How do you grip a surface that is mostly greasy, yet interrupted by charges and exposed backbone? Hydrocarbon side chains are best covered by other nonpolar groups, but any polar atom buried along the way needs a partner to replace the water it loses. That is the problem our target, a STAS domain-containing protein from Oscillospiraceae, poses for a nanobody. Every structure and binding effect here is computed rather than measured.

Here is the target: MINVELDSKKKAVKVTASGMLKADEVNSYLNELQEIVKKIDPSQYALIIDAREQKAIAPDALPCLEKALKLYTEIPFAKRFSVVLESAVAMQQVKRVGKDEVDQFIMVTSVEEVYKNL

And here is the starting nanobody: DVQLVESGGGLVQPGGSLRLSCAYSGSTYLIALLDWYRQAPGKERELVAGIKTDLLTGADSTNYADSVKGRFTISRDSAKNTVYLQMNSLKPEDTAVYYCNAFKLLFLGGRNYWGQGTQVTVSS

Folding the sequences together gives this model.
Amino acid sequence: MINVELDSKKKAVKVTASGMLKADEVNSYLNELQEIVKKIDPSQYALIIDAREQKAIAPDALPCLEKALKLYTEIPFAKRFSVVLESAVAMQQVKRVGKDEVDQFIMVTSVEEVYKNL
Amino acid sequence: DVQLVESGGGLVQPGGSLRLSCAYSGSTYLIALLDWYRQAPGKERELVAGIKTDLLTGADSTNYADSVKGRFTISRDSAKNTVYLQMNSLKPEDTAVYYCNAFKLLFLGGRNYWGQGTQVTVSS
Repeated sequence: MINVELDSKKKAVKVTASGMLKADEVNSYLNELQEIVKKIDPSQYALIIDAREQKAIAPDALPCLEKALKLYTEIPFAKRFSVVLESAVAMQQVKRVGKDEVDQFIMVTSVEEVYKNL
Repeated sequence: DVQLVESGGGLVQPGGSLRLSCAYSGSTYLIALLDWYRQAPGKERELVAGIKTDLLTGADSTNYADSVKGRFTISRDSAKNTVYLQMNSLKPEDTAVYYCNAFKLLFLGGRNYWGQGTQVTVSS
């Protein structure tokens, strides 16, 4: 499941992912994100991605994940945050697996930490 | 969701060899990294060797810490869901608890899973 919330008060677009993600869920989410972005000036907004409760990705969703990463960096958000479960090891593992797009994200361990850095 | 069990640790003389095994099971789909870490007393856990799998192509690549290059070899048998660490020319400095780790790719990031560890002691 993927949920997208626009918080105009805090100037944030919050994406929450949980459980198993399938290709059609990711594609539907990308369309919803682009519609939300049309309603705002993304240069005034932070992107927050919280996937701490995600358990798995279906194999057919991998190409959609690559599309999502490119979209996150192409939309000119003021800042990009990724909320992660674990500290130094997990952050290094993400960088070993991820592409250049991951380098544009600030890694934090809680949503509260995001709001302190806005 | 992923279970890892290490084996093959023990006591060995300097210059000796050991082969560690890590059996992984459970939900093993989309494992992008299979790593060996080690931790000596009073030190932080450090990456020793790893296998990175490109999940789109299936291609593997390996990397090693400088301190073990030429002495240790990481490999895997995908049919048995097992990762190996062949450790040759062992030194007292290699004494540590060795941990197997699996990293599953998720939406933006991932989740790692740890084994309980196996002790390797290199002593004359």

Each trial mutates the current lead, the best design so far, and is judged against it.

We begin with Leu33Val in CDR1 and Phe103Pro in CDR3, which together are predicted to weaken binding severely. Both original side chains rest on the target's Gln93 and Val97, and the variant cannot be placed reliably on the target. Valine shortens the reach, while proline removes a ring and constrains the backbone, so either could be responsible.

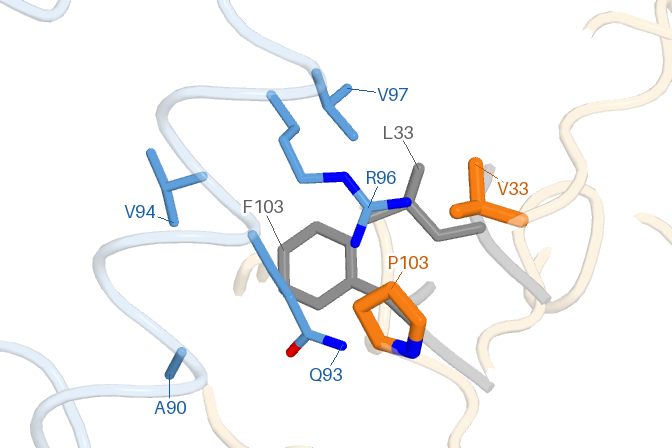
Leu33Val and Phe103Pro are laid onto the earlier pose near target Gln93 and Val97, with old side chains gray, new ones orange and target residues blue. Only one of the repeated predictions is pictured each time, with dashes for its possible hydrogen bonds; the discussion ignores those that don't recur across predictions.

Next comes Leu105Phe in CDR3, and it ranks far higher. The leucine only grazes target Ile57 and Val97, whereas the phenylalanine settles against Val97. Nearby, binder Leu106 gains a backbone hydrogen bond to target Gln54, and binder Phe107 trades the target's Ala17 and Leu21 for Leu62 and Glu66. The larger ring may help seat the whole loop. This becomes the current lead.

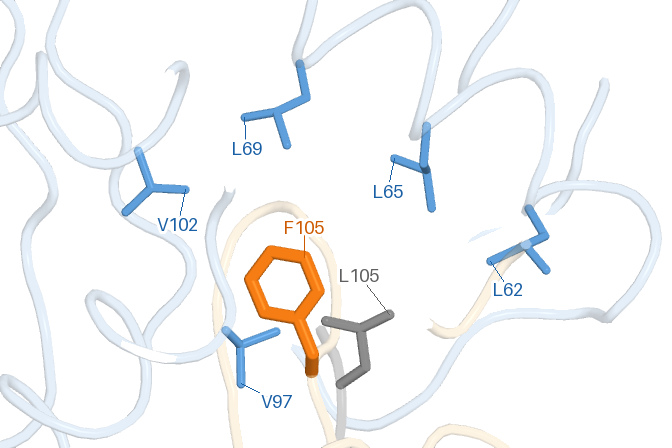
Leu105Phe is shown among target Leu65, Leu69, Val97 and Val102.

With Leu33Phe and Lys52Gln, the nanobody is expected to be a much weaker binder. In the current lead, Leu33 fits against target Gln93, Arg96 and Val97, and Lys52 in CDR2 hydrogen bonds to the backbone of that arginine. No dependable complex emerges for the variant, so crowding by the ring and loss of the bond remain conjectures.

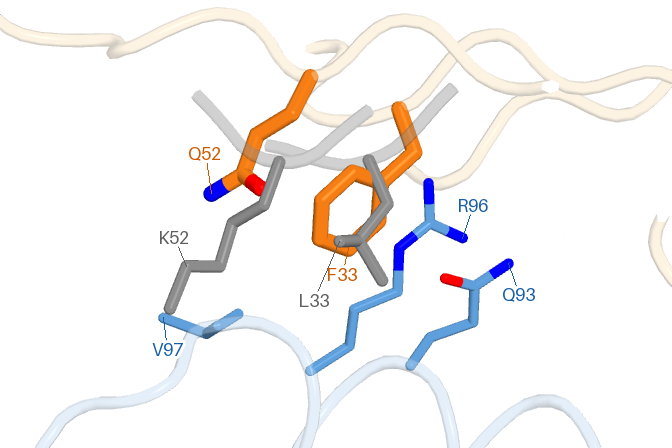
Leu33Phe and Lys52Gln appear beside target Gln93, Arg96 and Val97.

Pairing Phe105Leu with Leu108Phe, also in CDR3, is predicted to be very damaging. Binder residue 105 moves from target Val97 to Leu65, and the backbone bond from binder Leu106 to target Gln54 disappears. The new ring at 108 still touches target Ile49 and Tyr72. Undoing the earlier gain at 105 is the likelier cause.

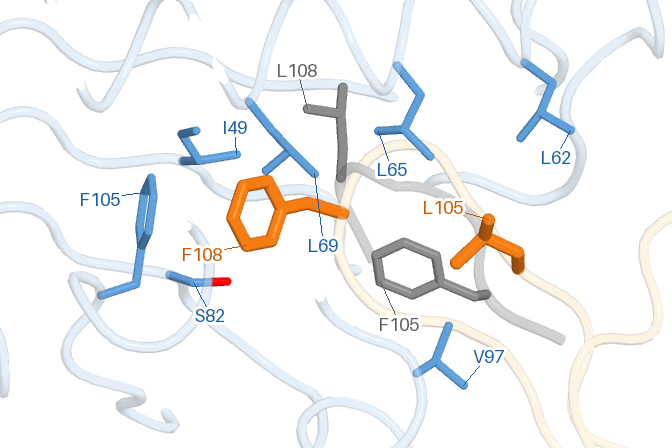
Phe105Leu and Leu108Phe are drawn with target Ile49, Leu65 and Val97.

The fifth trial combines Leu33Phe, Asn101Arg and Phe105Leu, and ranks far lower. Asn101 in CDR3 normally hydrogen bonds to target Gln93, and arginine would bring a long, positive side chain near target Arg96. But with no trustworthy model of the complex, we cannot apportion the loss.

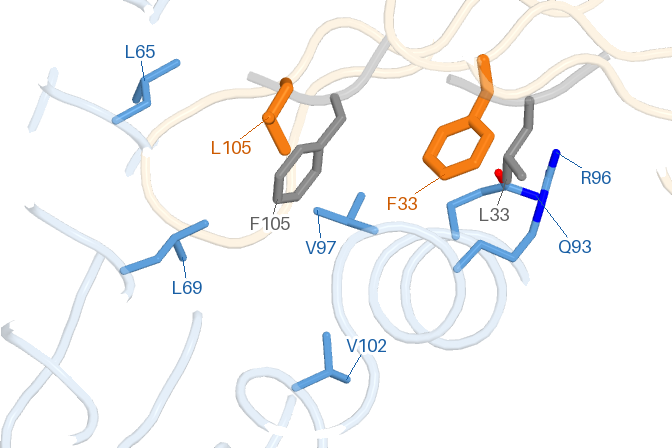
Leu33Phe and Phe105Leu are shown with target Gln93, Arg96, Val97 and Val102.

Tyr29Val with Asn112Trp is predicted to weaken binding sharply. The binder's Tyr29, in CDR1, lies against target Pro59, and its Asn112, in CDR3, hydrogen bonds to target Gln93. One mutation removes a ring and the other adds a bulky one at a polar contact. Either might hurt, but the binding geometry is too uncertain to tell.

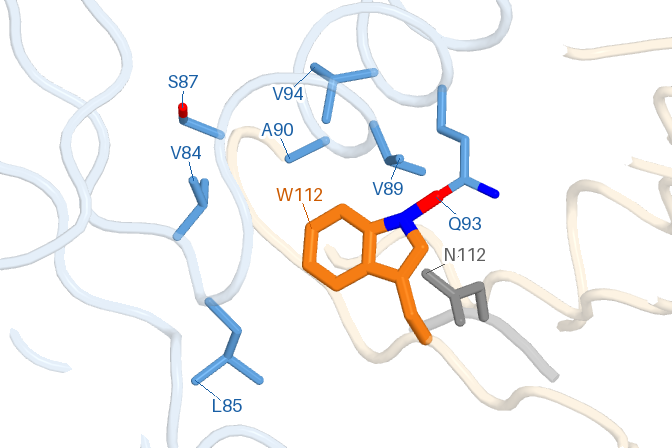
Asn112Trp appears near target Val89, Ala90 and Gln93.

Now take Tyr29Phe with Phe105Leu, a variant that ranks far below the current lead. The mutated residues keep their target partners, Pro59 and Val97 respectively. Yet binder Leu106 loses its bond to target Gln54, and binder Phe107 leaves target Leu62 and Glu66. Again, the ring at 105 seems to matter through its neighbours.

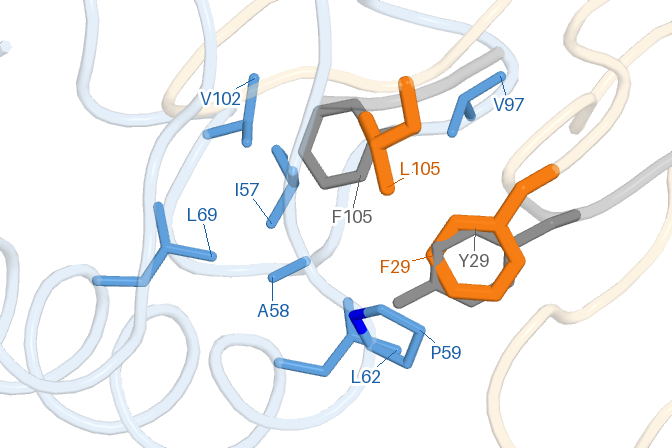
Tyr29Phe and Phe105Leu are drawn with target Pro59, Leu62 and Val97.

Gly50Phe in CDR2, together with Asn101Tyr, is predicted to be damaging. The new rings touch target Arg96 and Gln93 respectively, but binder positions 101 and 112 both stop hydrogen bonding to that glutamine. A replacement bond from the binder's framework Tyr37, even with the extra packing, apparently fails to compensate.

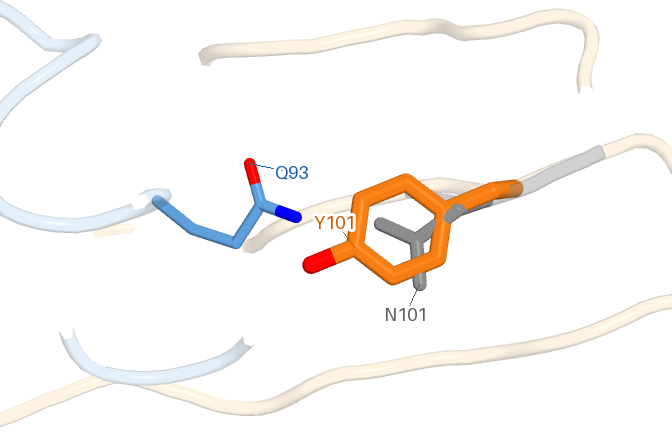
Asn101Tyr is shown beside target Gln93.

In the ninth trial, Leu30Gly and Phe107Tyr are predicted to strengthen binding. Glycine in CDR1 gives up contact with target Ile57, which binder Tyr29 picks up. The new tyrosine keeps the ring's packing against target Ile57, Leu62, Leu65 and Glu66, and adds a hydrogen bond to the glutamate. That plausibly suits a greasy patch with an acidic edge, though neither mutation is tested alone. Both go forward.

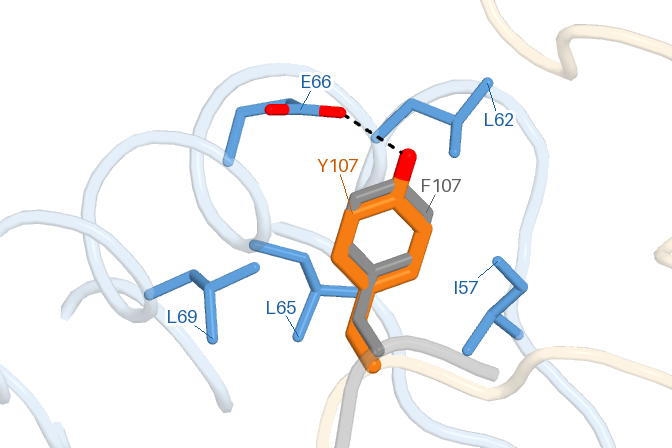
Phe107Tyr sits among target Ile57, Leu62, Leu65 and Glu66.

Tyr107Phe plus Gly110Phe is predicted to be advantageous. The hydrogen bond to target Glu66 goes, but CDR3 position 110, previously without a lasting contact, now covers target Val84, Ala90, Val94 and Met107. Burying that nonpolar patch probably outweighs any cost of losing the hydroxyl. This is now the current lead.

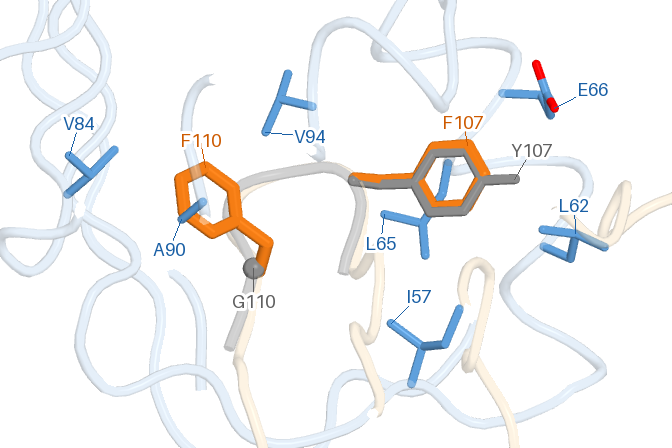
Tyr107Phe and Gly110Phe appear with target Glu66, Val84, Ala90 and Val94.

Then Ser27Ala, Phe107Tyr and Asn112Val arrive together, and the result is expected to be a stronger binder. Tyrosine restores the bond to target Glu66. Alanine in CDR1 loses a glancing touch on target Ala56, and valine gives up the asparagine's bond to target Gln93, only brushing the surface. The restored bond is an attractive explanation, but it is not isolated. We keep all three mutations.

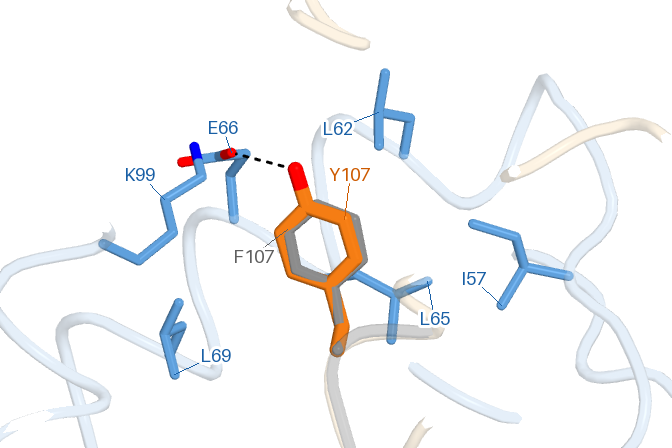
Phe107Tyr is drawn with target Leu62, Leu65, Glu66 and Leu69.

Shortening two CDR3 side chains, with Leu106Val and Leu108Val, is predicted to weaken binding greatly. Leu106 lies along the target loop from Gln54 to Ile57; valine keeps only part of that contact and loses the backbone bond. Binder Val108 still reaches target Ile49, but binder Tyr107 slips off target Leu62 and Leu65. Branching close to the backbone may distort CDR3.

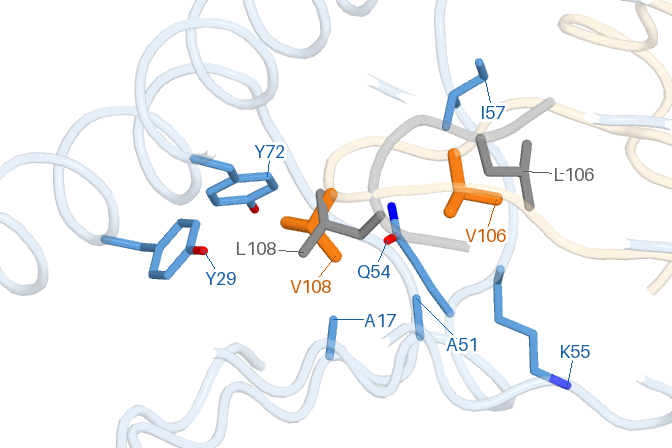
Leu106Val and Leu108Val are shown near target Tyr29, Gln54, Lys55 and Ile57.

Tyr29Ile with Leu108Tyr ranks lower. Isoleucine retains the contacts with target Ile57 and Pro59. The tyrosine at 108 reaches beyond target Ile49 to residues including Ala17, Leu21 and Leu65, and hydrogen bonds to target Tyr72, while binder Phe110 loses target Met107. With so much gained, the contacts do not readily explain the result.

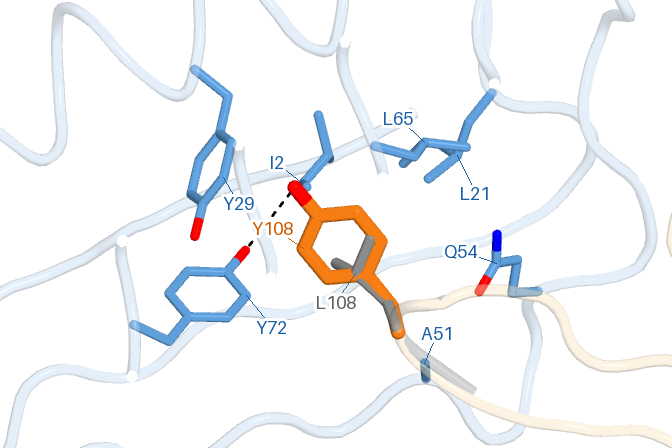
Leu108Tyr appears among target Leu21, Tyr29, Leu65 and Tyr72.

Leu108Phe on its own is predicted to be tolerated, ranking about level with the current lead, which we keep. Where leucine touches target Ile49, the ring also reaches Val15, Ala17, Leu21 and other target residues, to no evident benefit. This supports our suspicion that Phe105Leu drove the loss in the fourth trial, although the background differs.

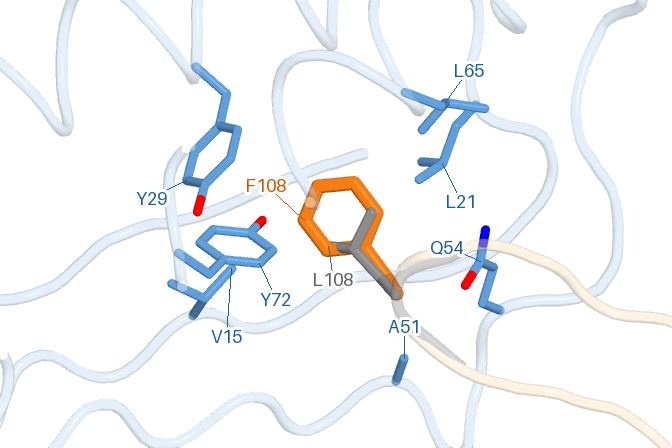
Leu108Phe is drawn with target Val15, Leu21, Tyr29 and Leu65.

Tyr29Gly and Leu56Ile give what is expected to be a weaker binder. Glycine abandons target Ile57 and Pro59, while isoleucine in CDR2 keeps target Glu66 but loses Leu62. Both remove nonpolar contact, and either could account for the decline.

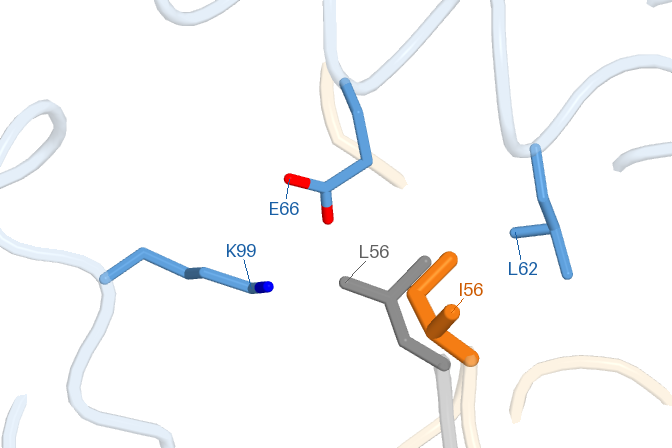
Leu56Ile is shown beside target Leu62, Glu66 and Lys99.

Leu33Glu with Phe105Thr is predicted to be highly damaging. Glutamate forms a salt bridge with target Arg96 and still touches Val97, but leaves Gln93. Threonine surrenders the ring's contacts with target Val97, Lys99 and Val102. The new charge pair presumably cannot repay the lost packing, especially as binder Asp35 already pairs with that arginine.

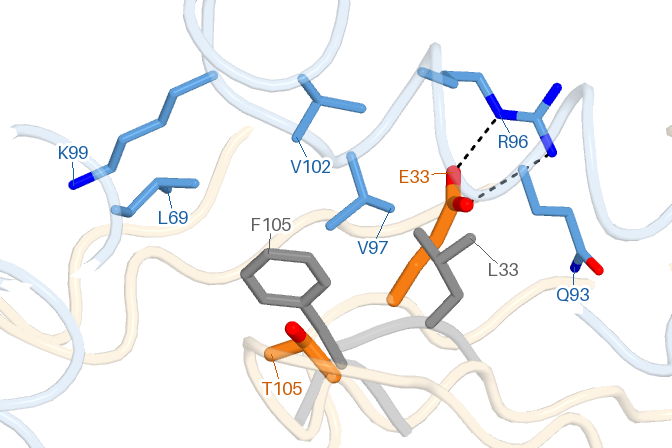
Leu33Glu and Phe105Thr appear with target Arg96, Val97, Lys99 and Val102.

Combine Tyr29Arg with Leu106Val, and the design ranks far lower. Arginine keeps target Pro59 and exchanges Ile57 for Leu62. Valine retains only packing on target Gln54, without the backbone bond, and binder Tyr107 loses its bond to target Glu66. Both variants carrying Val106 displace that tyrosine, which casts suspicion on the valine without isolating it.

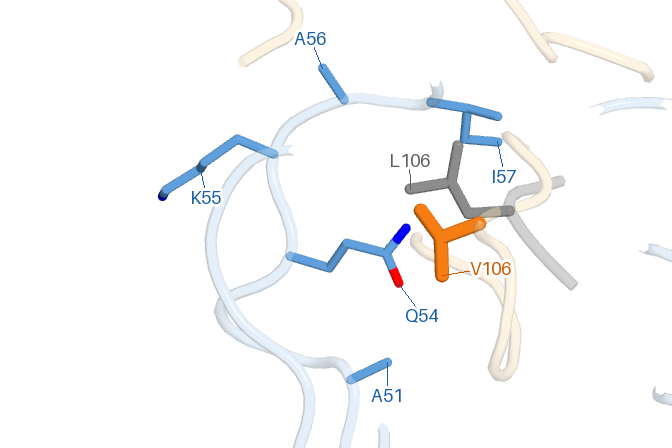
Leu106Val is drawn against target Gln54, Lys55, Ala56 and Ile57.

The best design overall is therefore the one from the eleventh trial. It carries Ser27Ala, Leu30Gly, Leu105Phe, Phe107Tyr, Gly110Phe and Asn112Val, ranks far above the start, and has a confidently modelled interface.

Here is its sequence: DVQLVESGGGLVQPGGSLRLSCAYSGATYGIALLDWYRQAPGKERELVAGIKTDLLTGADSTNYADSVKGRFTISRDSAKNTVYLQMNSLKPEDTAVYYCNAFKFLYLGFRVYWGQGTQVTVSS

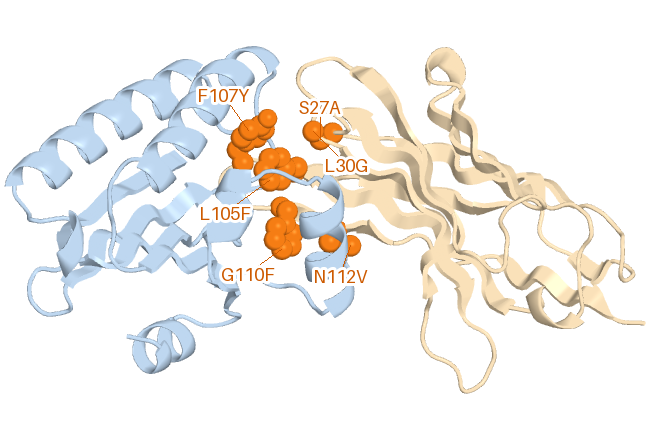
The whole final complex shows the target in pale blue and the binder in pale orange, with side chains that differ from the start as orange spheres.

So what does this target want? The predictions favor a hydrophobic CDR3 held in register by hydrogen bonds. The clearest case is phenylalanine at binder position 105, against target Val97. With less direct evidence, they favor leucine at 106 along the target's Gln54 loop, phenylalanine at 110 over the patch around target Val94, and an aromatic ring at 107, probably best as tyrosine bonded to target Glu66. Binder position 108 accepts leucine or phenylalanine.

Around that core, the predictions favor keeping the binder's Tyr29, Leu33, Leu56 and Phe103 for packing, and its Asp35, Lys52 and Asn101 as polar partners for target Gln93 and Arg96, although none is tested alone. They argue against shrinking binder residues 105 or 106, and against combinations that put bulk or charge at 33 or 101. Above all, be wary of adding contacts at the price of unseating the loop that is already in place.